# Fitting a minibinder to the open surface of MsrB

How do you grip a site where exposed aromatic rings sit among histidines, charged side chains and bare loop backbone? A binder has to cover the greasy parts without stranding polar groups that would rather stay in water. That was the problem posed by peptide methionine sulfoxide reductase MsrB from Bacteroidota, an enzyme that repairs oxidized methionine. All structures and binding outcomes here were computed rather than measured.

Target sequence: MNWNDVLNYSKNNPAPDRQVKKSDAEWKQQLTPEQYRVTRHHGTEVPFSGEYCEAHSPGVYACVCCGTELFDSTLKFDSGTGWPSFTEPVKDNVIRYIKDSSYGMVRIEVLCNVCEAHLGHVFPDGPAPSGLRFCINSASLKKVDRSAVTT

Starting minibinder, 73 residues: GLSKEDLHNRGLDDLEAWTVIARRRGLNDELEPILAWVRKHASTPEAFDGQMEKIVPLFAKMFSKHGVRMDVP

Predicted starting complex, target first:
């Protein structure tokens, strides 16, 4: 997956395996105020404040709203930005890509493709091989730790 | 499409994020003129919404000079 794939997806998004639709009131009841503000109303968490900014343990990061697995810990890297960053999703159809022209900038917003929760944005300044940086709000994620790893 | 209210609130979140990042990078001397400009020209919600396209380049110039990523989630 590379930046050209992201641009192509923003024009024609992949079909999700399933859909989860709830009313705004139902989401508000299910989520904390910060999770609701970020995922349903496109908010941005304060940098360096999120639970997963410094997380390194093995696990899968799921959508906090619908539980869809989005990113694996092996795809996480330290970007120095104050938000968790990933090189690619666990598979292509879990993310929805939306062109975002806000403030005269051209960016690509990323949503959960199953429930349309706002996750963050993707940028072409990430590490090889993808060259991608998925810059994600911790408030949009719930980490599921893998079983204890022993050597 | 974001609603007008959601876009306004995201703009406020982004401004706070850029401010926090600048302070952590020790850029206070360059940050303060930008914040003074924002207070003077974007003191109401309507003025803020109309001025965000001017605010973004001010932060972008400062961050680019110091090799700092500006983009937020």

A script chose the swaps and applied them to the template, meaning the best design so far. Swapped residues always belong to the binder.

## 1. Ile21 to Leu and Pro73 to Gln

Ile21, in helix 1, lay against the target's Pro47 and Trp83. The C-terminal Pro73 nestled among target Thr44, Trp83, Cys135, Ile136 and Asn137, with a backbone hydrogen bond to Thr44.

This variant was expected to be a much weaker binder. Leu21 touched target Phe48 instead, and Gln73 found no lasting partner. Unseating the tail probably hurt, although the swaps were not tested separately.

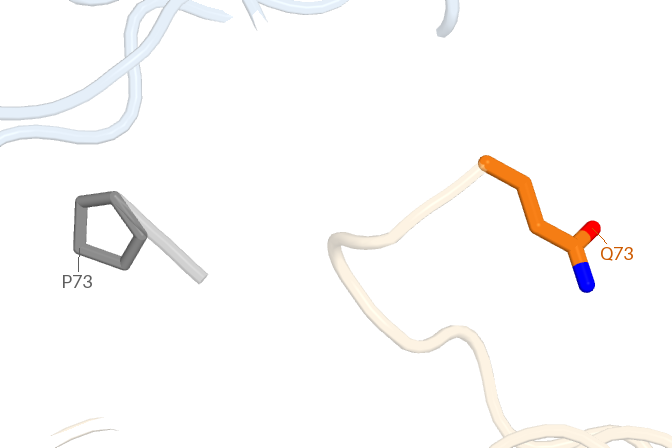
Pro73 to Gln, with the old binder overlaid on the new pose, the old side chain gray and the new one orange; target residues, blue in other close-ups, are too distant to draw. Throughout, dashed lines are the polar contacts of just the one model drawn; the discussion ignores those that don't recur across predictions.

## 2. Asp13 to Asn and Glu53 to Leu

Asp13, in helix 1, formed a salt bridge with target Arg37 and both touched and hydrogen-bonded to Thr44. Glu53, in helix 3, rested on target Tyr103.

The prediction was for a far weaker binder. These partners all remained, but the salt bridge became an ordinary hydrogen bond. Losing negative charge at either position may have been responsible.

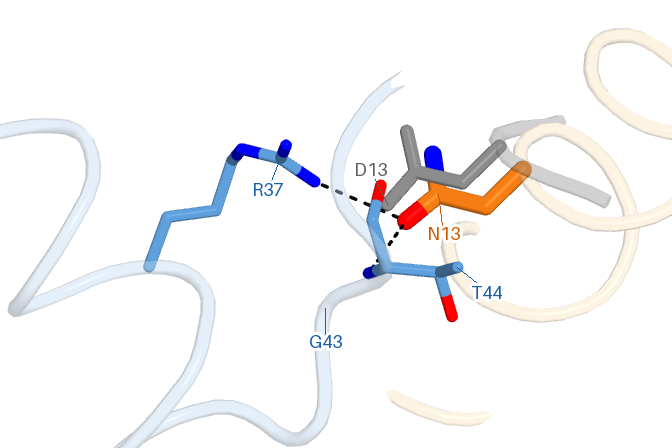
Asp13 to Asn beside target Arg37, Gly43 and Thr44.

## 3. Arg10 to Tyr and Val56 to Phe

Arg10, in helix 1, paired with target Asp100 while sitting near the like charge of Arg107. Val56, in helix 3, touched target Met105.

Together, the swaps were expected to give a much weaker binder. Tyr10 hydrogen-bonded to Asp100 and Arg107, and Phe56 reached target Tyr103 as well as Met105, but binder Leu7 lost its hold on Tyr103. Either added bulk or lost charge could have outweighed the new contacts.

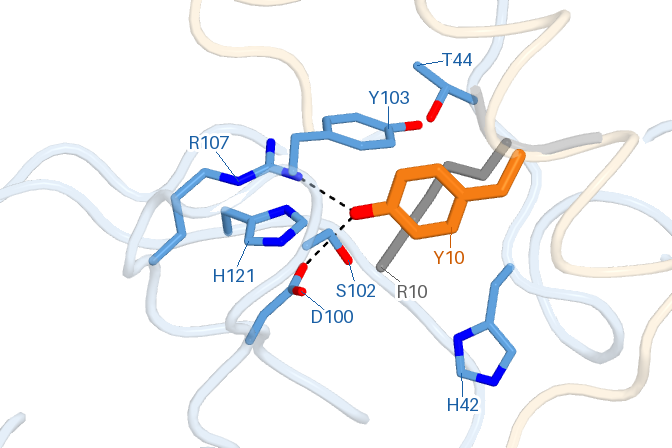
Arg10 to Tyr near target Asp100, Tyr103 and Arg107.

## 4. Arg10 to Lys

This swap replaced the arginine that bridged to target Asp100 with another long cation.

Predicted binding was about unchanged, and the template kept its arginine. Lys10 remained near target Arg107 but lacked the salt bridge, suggesting that this particular pairing was dispensable when the positive charge stayed.

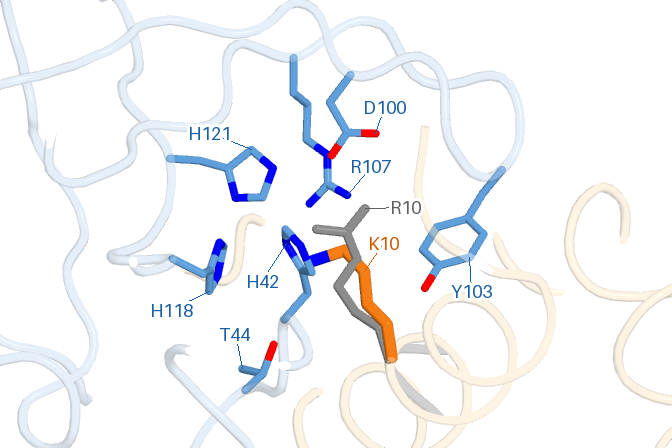
Arg10 to Lys with target His42, Asp100 and Arg107 nearby.

## 5. Arg24 to Phe

Arg24, late in helix 1, leaned against the target's Phe48.

The variant was expected to bind about as well as the template and was not adopted. Phe24 also met Phe48, so the arginine had probably been supplying packing surface more than charge.

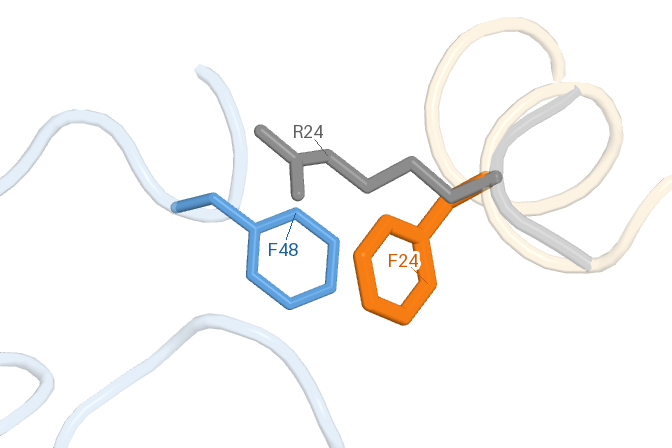
Arg24 to Phe next to target Phe48.

## 6. Asp6 to Leu and Pro73 to Tyr

Asp6, early in helix 1, touched and hydrogen-bonded to target His41, while Pro73 occupied the niche by target Trp83 and Cys135.

A far weaker binder was predicted, and its pose changed. Leu6 had no consistent contact, and Tyr73 only grazed target Gly104. Either swap might have removed an anchor that set the binder's orientation.

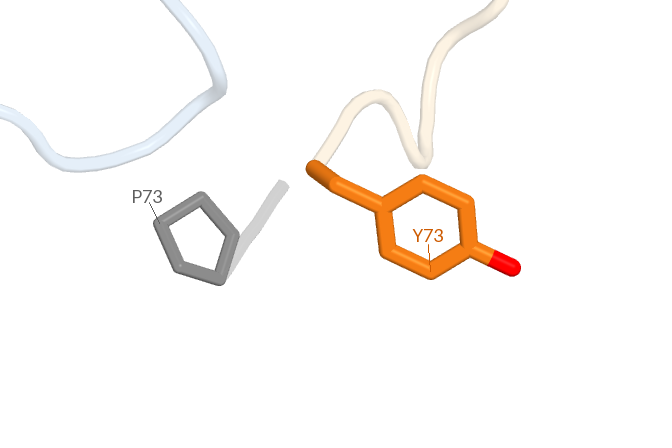
Pro73 to Tyr, with the old binder overlaid on the new pose and no target residue near enough to draw.

## 7. Asp6 to Glu and Leu7 to Glu

Asp6 engaged target His41. Its neighbor Leu7 lay on target Tyr103 and bonded to it through the binder's backbone.

This pair was expected to make a stronger binder, and it became the template. Glu6 preserved the His41 interactions, while Glu7 had no regular partner and binder Val72 lost contacts with target Thr44 and His121. The contacts did not explain the gain.

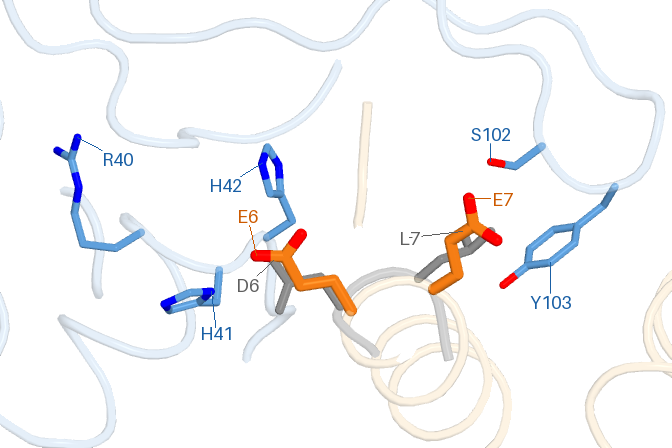
Asp6 to Glu and Leu7 to Glu near target His41, Ser102 and Tyr103.

## 8. Arg24 to Leu

In the new template, Arg24 still rested on target Phe48.

With leucine there, the design was expected to be a much weaker binder, even though Leu24 also touched Phe48. Phenylalanine had been tolerated, so perhaps a flat group, whether guanidinium or aromatic, suited that ring better than a short, branched one.

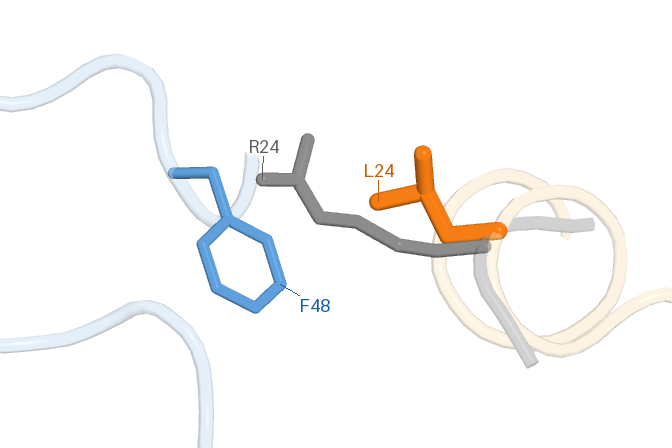
Arg24 to Leu next to target Phe48.

## 9. Leu2 to Ser

Leu2, in the N-terminal loop, sat against the target's His42.

The modelled result was a far weaker binder. Ser2 made no persistent contact, presumably because it was too small and polar to cover the histidine ring.

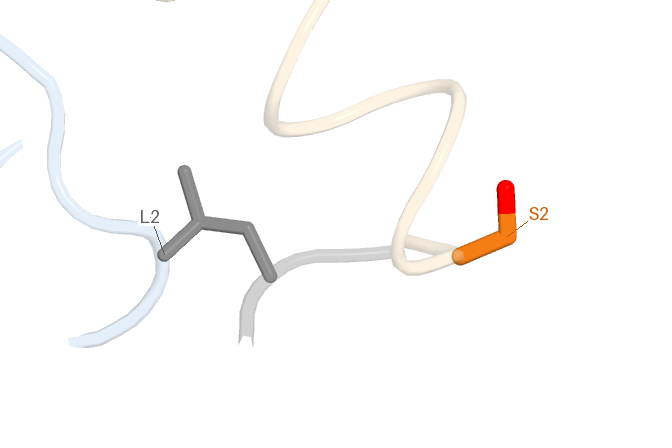
Leu2 to Ser, with the old binder superposed on the new pose and no target residue within drawing range.

## 10. Leu2 to Asp

Here a carboxylate replaced the leucine that covered target His42.

This too was expected to be a much weaker binder. Asp2 did not settle on the target, and binder Val72 lost a backbone hydrogen bond to target Arg107, though binder Arg25 gained a bond to target Gly80. An acid can pair with histidine, but this spot apparently needed nonpolar surface.

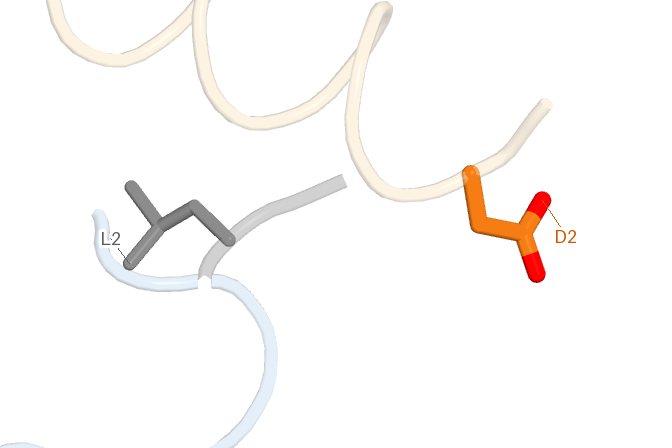
Leu2 to Asp, with the old binder laid over the new pose and no target residue close enough to show.

## 11. Ala17 to Trp

Ala17, midway along helix 1, tucked its methyl group against target Pro47 and Trp83.

Tryptophan was expected to produce a far weaker binder, and the complex could not be modelled with confidence. Most likely the helix passed too close to the target to admit an indole ring.

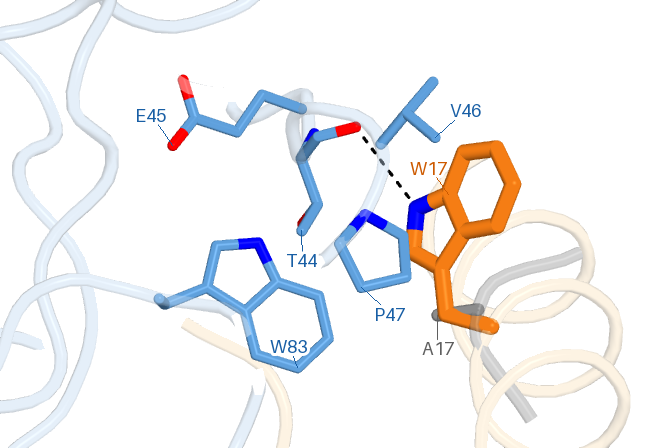
Ala17 to Trp beside target Thr44, Pro47 and Trp83.

## 12. Leu2 to Phe

An aromatic ring took the place of the leucine lying on target His42.

The variant was expected to be a weaker binder, though the loss was smaller than with serine or aspartate. Phe2 kept the His42 contact, and binder Arg10 joined it there. Hydrophobicity seemed to recover part of leucine's contribution, with shape perhaps accounting for the rest.

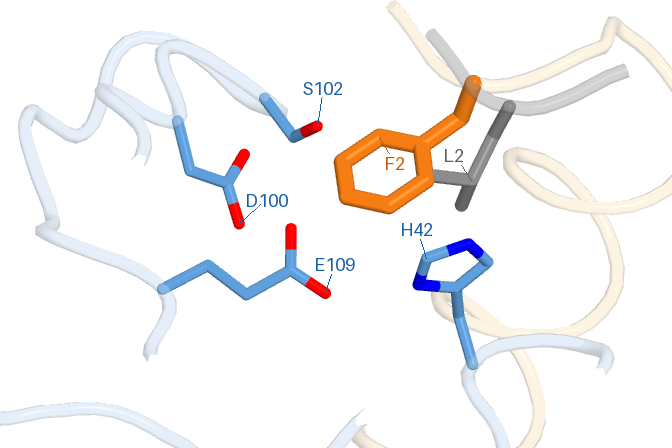
Leu2 to Phe near target His42, Asp100, Ser102 and Glu109.

## 13. Asp14 to Tyr

Asp14, in helix 1, only brushed the target's Thr44 and Tyr103.

A stronger binder was predicted, so Tyr14 entered the template. It packed against target Tyr103, Met105 and Arg107 and hydrogen-bonded to Arg107, while binder Glu7 came to rest on Tyr103. The ring plausibly filled an underused space, with a polar tip suited to the arginine.

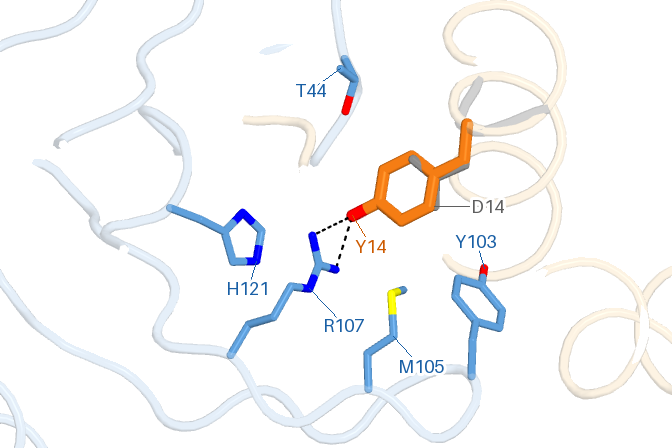
Asp14 to Tyr among target Thr44, Tyr103, Met105 and Arg107.

## 14. Pro57 to Ala and Val72 to Pro

Pro57, in helix 3, had no sustained target contact. Val72, in the tail, touched target Trp83.

The combination was expected to be a stronger binder, and both swaps were carried forward. Ala57 stayed off the target, while Pro72 kept Trp83 and made a backbone hydrogen bond to target Arg107. Binder Tyr14 and Glu53 added packing, although the tail lost polar links to target Arg133 and Thr44. Removing a helical proline may have steadied helix 3, and adding one may have stiffened the tail; neither effect was isolated.

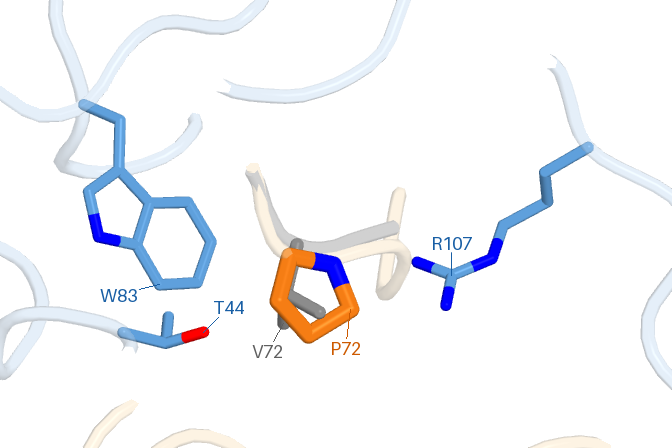
Val72 to Pro beside target Thr44, Trp83 and Arg107.

## 15. Tyr14 to Phe and Glu53 to Asp

Tyr14 contacted target Thr44, Tyr103, Met105 and Arg107, hydrogen-bonding to the arginine. Glu53 lay across target Tyr103 and Gly104.

Trimming both was expected to give a weaker binder. Phe14 lost that hydrogen bond along with Thr44 and Met105, and Asp53 no longer reached Gly104. The missing hydroxyl, the shorter acid or both could account for the decline.

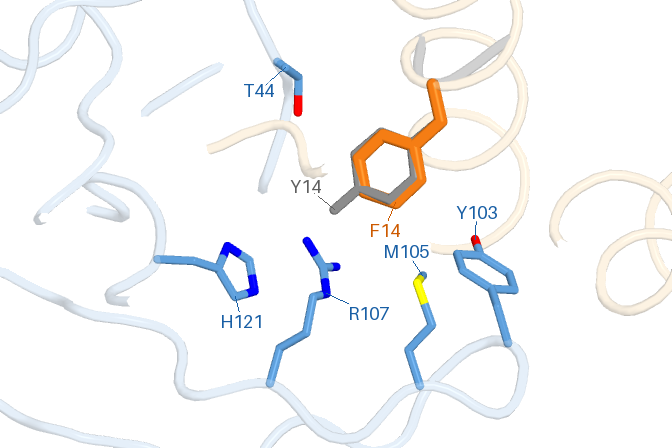
Tyr14 to Phe among target Thr44, Tyr103, Met105 and Arg107.

## 16. Arg10 to Trp and Ala17 to Glu

By now Arg10 engaged target Ser102 and Tyr103 as well as Asp100. Ala17 still faced target Pro47 and Trp83.

The expectation was a much weaker binder, with no reliable pose from which to read contacts. Forcing a larger, charged group into position 17 was a plausible cause, but so was exchanging the cation at position 10 for a bulky ring.

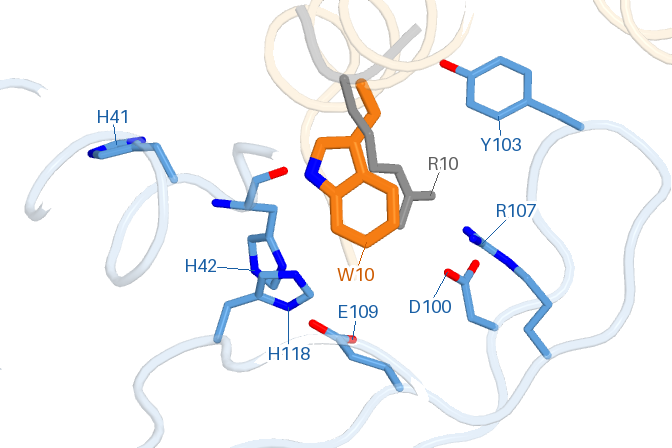
Arg10 to Trp near target His42, Asp100, Tyr103 and Arg107.

## 17. Glu7 to Arg and Arg10 to Leu

In this template, Glu7 hydrogen-bonded to target Ser102 and held Tyr103 through packing and a backbone bond. Arg10 shared those partners and bridged to target Asp100.

This variant was expected to be a weaker binder. Arg7 reproduced the glutamate's contacts, but Leu10 merely skimmed target His42, Gly43 and Thr44, and binder Tyr14 stopped packing against target Arg107. That pointed toward position 10, without excluding a cost from the charge reversal at position 7.

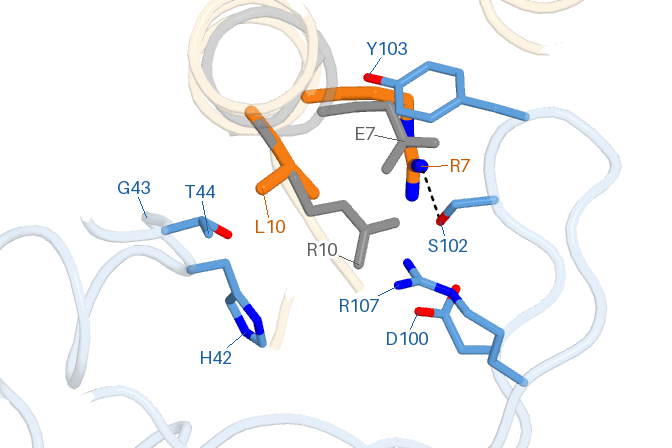
Arg10 to Leu and Glu7 to Arg near target His42, Asp100, Ser102 and Tyr103.

## 18. Pro72 to Arg

Pro72 rested on target Trp83, with its backbone bonded to target Arg107.

Arginine was predicted to make a far weaker binder. Arg72 made only glancing contact with target Trp83 and Phe123, and the backbone bond was gone. A long, flexible cation probably suited this aromatic, arginine-flanked patch less well than compact proline or valine.

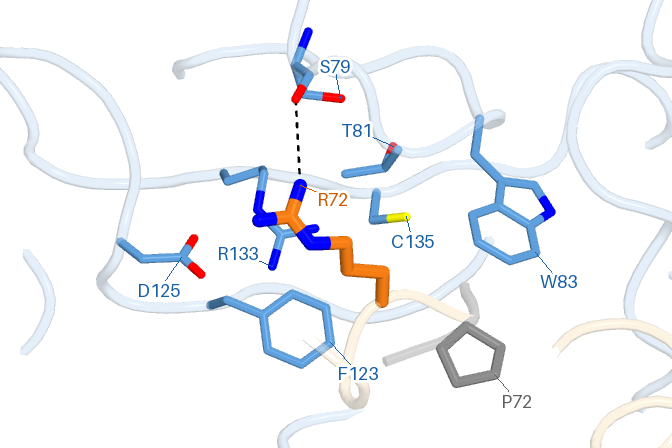
Pro72 to Arg near target Trp83, Phe123, Asp125 and Arg133.

## 19. Arg10 to His and Asp71 to Ile

Arg10 held target Asp100, Ser102 and Tyr103, while Asp71, in the tail, touched target Phe123.

The pair was expected to be a much weaker binder. His10 kept Tyr103 but exchanged its other partners for the backbone of target His42. Ile71 spread onto target Met105 and Arg107, while binder Tyr14 lost Met105 and binder Glu7 loosened its grip. The new tail packing may have competed with helix 1, or the reduced positive charge at position 10 may have mattered more.

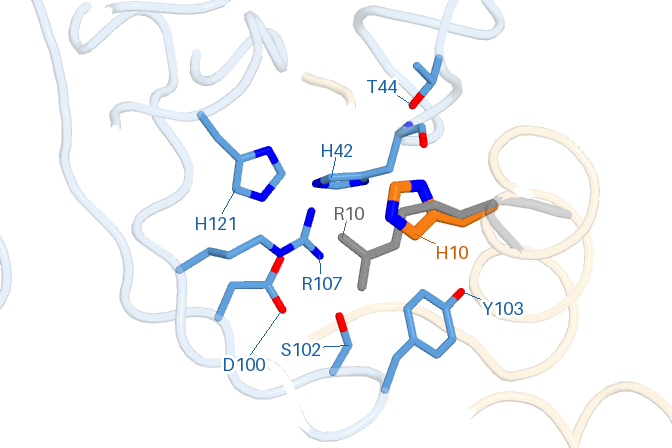
Arg10 to His near target His42, Asp100, Ser102 and Tyr103.

## What the predictions favor

The best design was variant 14, expected to be a much stronger binder than the start. It carried Asp6 to Glu, Leu7 to Glu, Asp14 to Tyr, Pro57 to Ala and Val72 to Pro.

Final sequence: GLSKEEEHNRGLDYLEAWTVIARRRGLNDELEPILAWVRKHASTPEAFDGQMEKIVALFAKMFSKHGVRMDPP

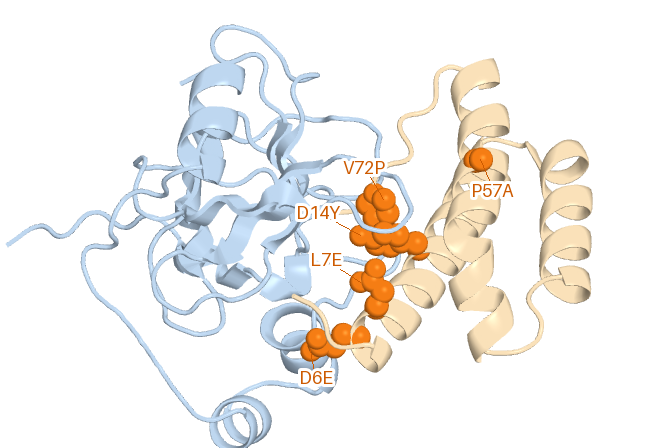
The final complex, with the target pale blue, the binder pale orange and side chains that differ from the start shown as orange spheres.

Along helix 1, the predictions favored tyrosine at position 14 against target Tyr103, Met105 and Arg107, the only gain traced to a single swap. They also favored a small residue at 17, facing target Pro47 and Trp83, and arginine or phenylalanine at 24 on target Phe48. Position 10 appeared to prefer a long cation, although every other kind of residue tried there came with a second swap. Paired swaps likewise gave tentative support to glutamates at 6 and 7, aspartate at 13 opposite target Arg37, and isoleucine at 21.

At the ends of the chain, the models favored leucine at 2 on target His42 and a compact Pro72–Pro73 tail on target Trp83, accompanied by alanine at 57 in helix 3. They argued against small polar residues at 2, bulk at 17, leucine at 24, arginine at 72 and, on paired evidence, replacing Pro73. Extra contacts alone were a poor guide, since several variants gained some and were still expected to be weaker binders.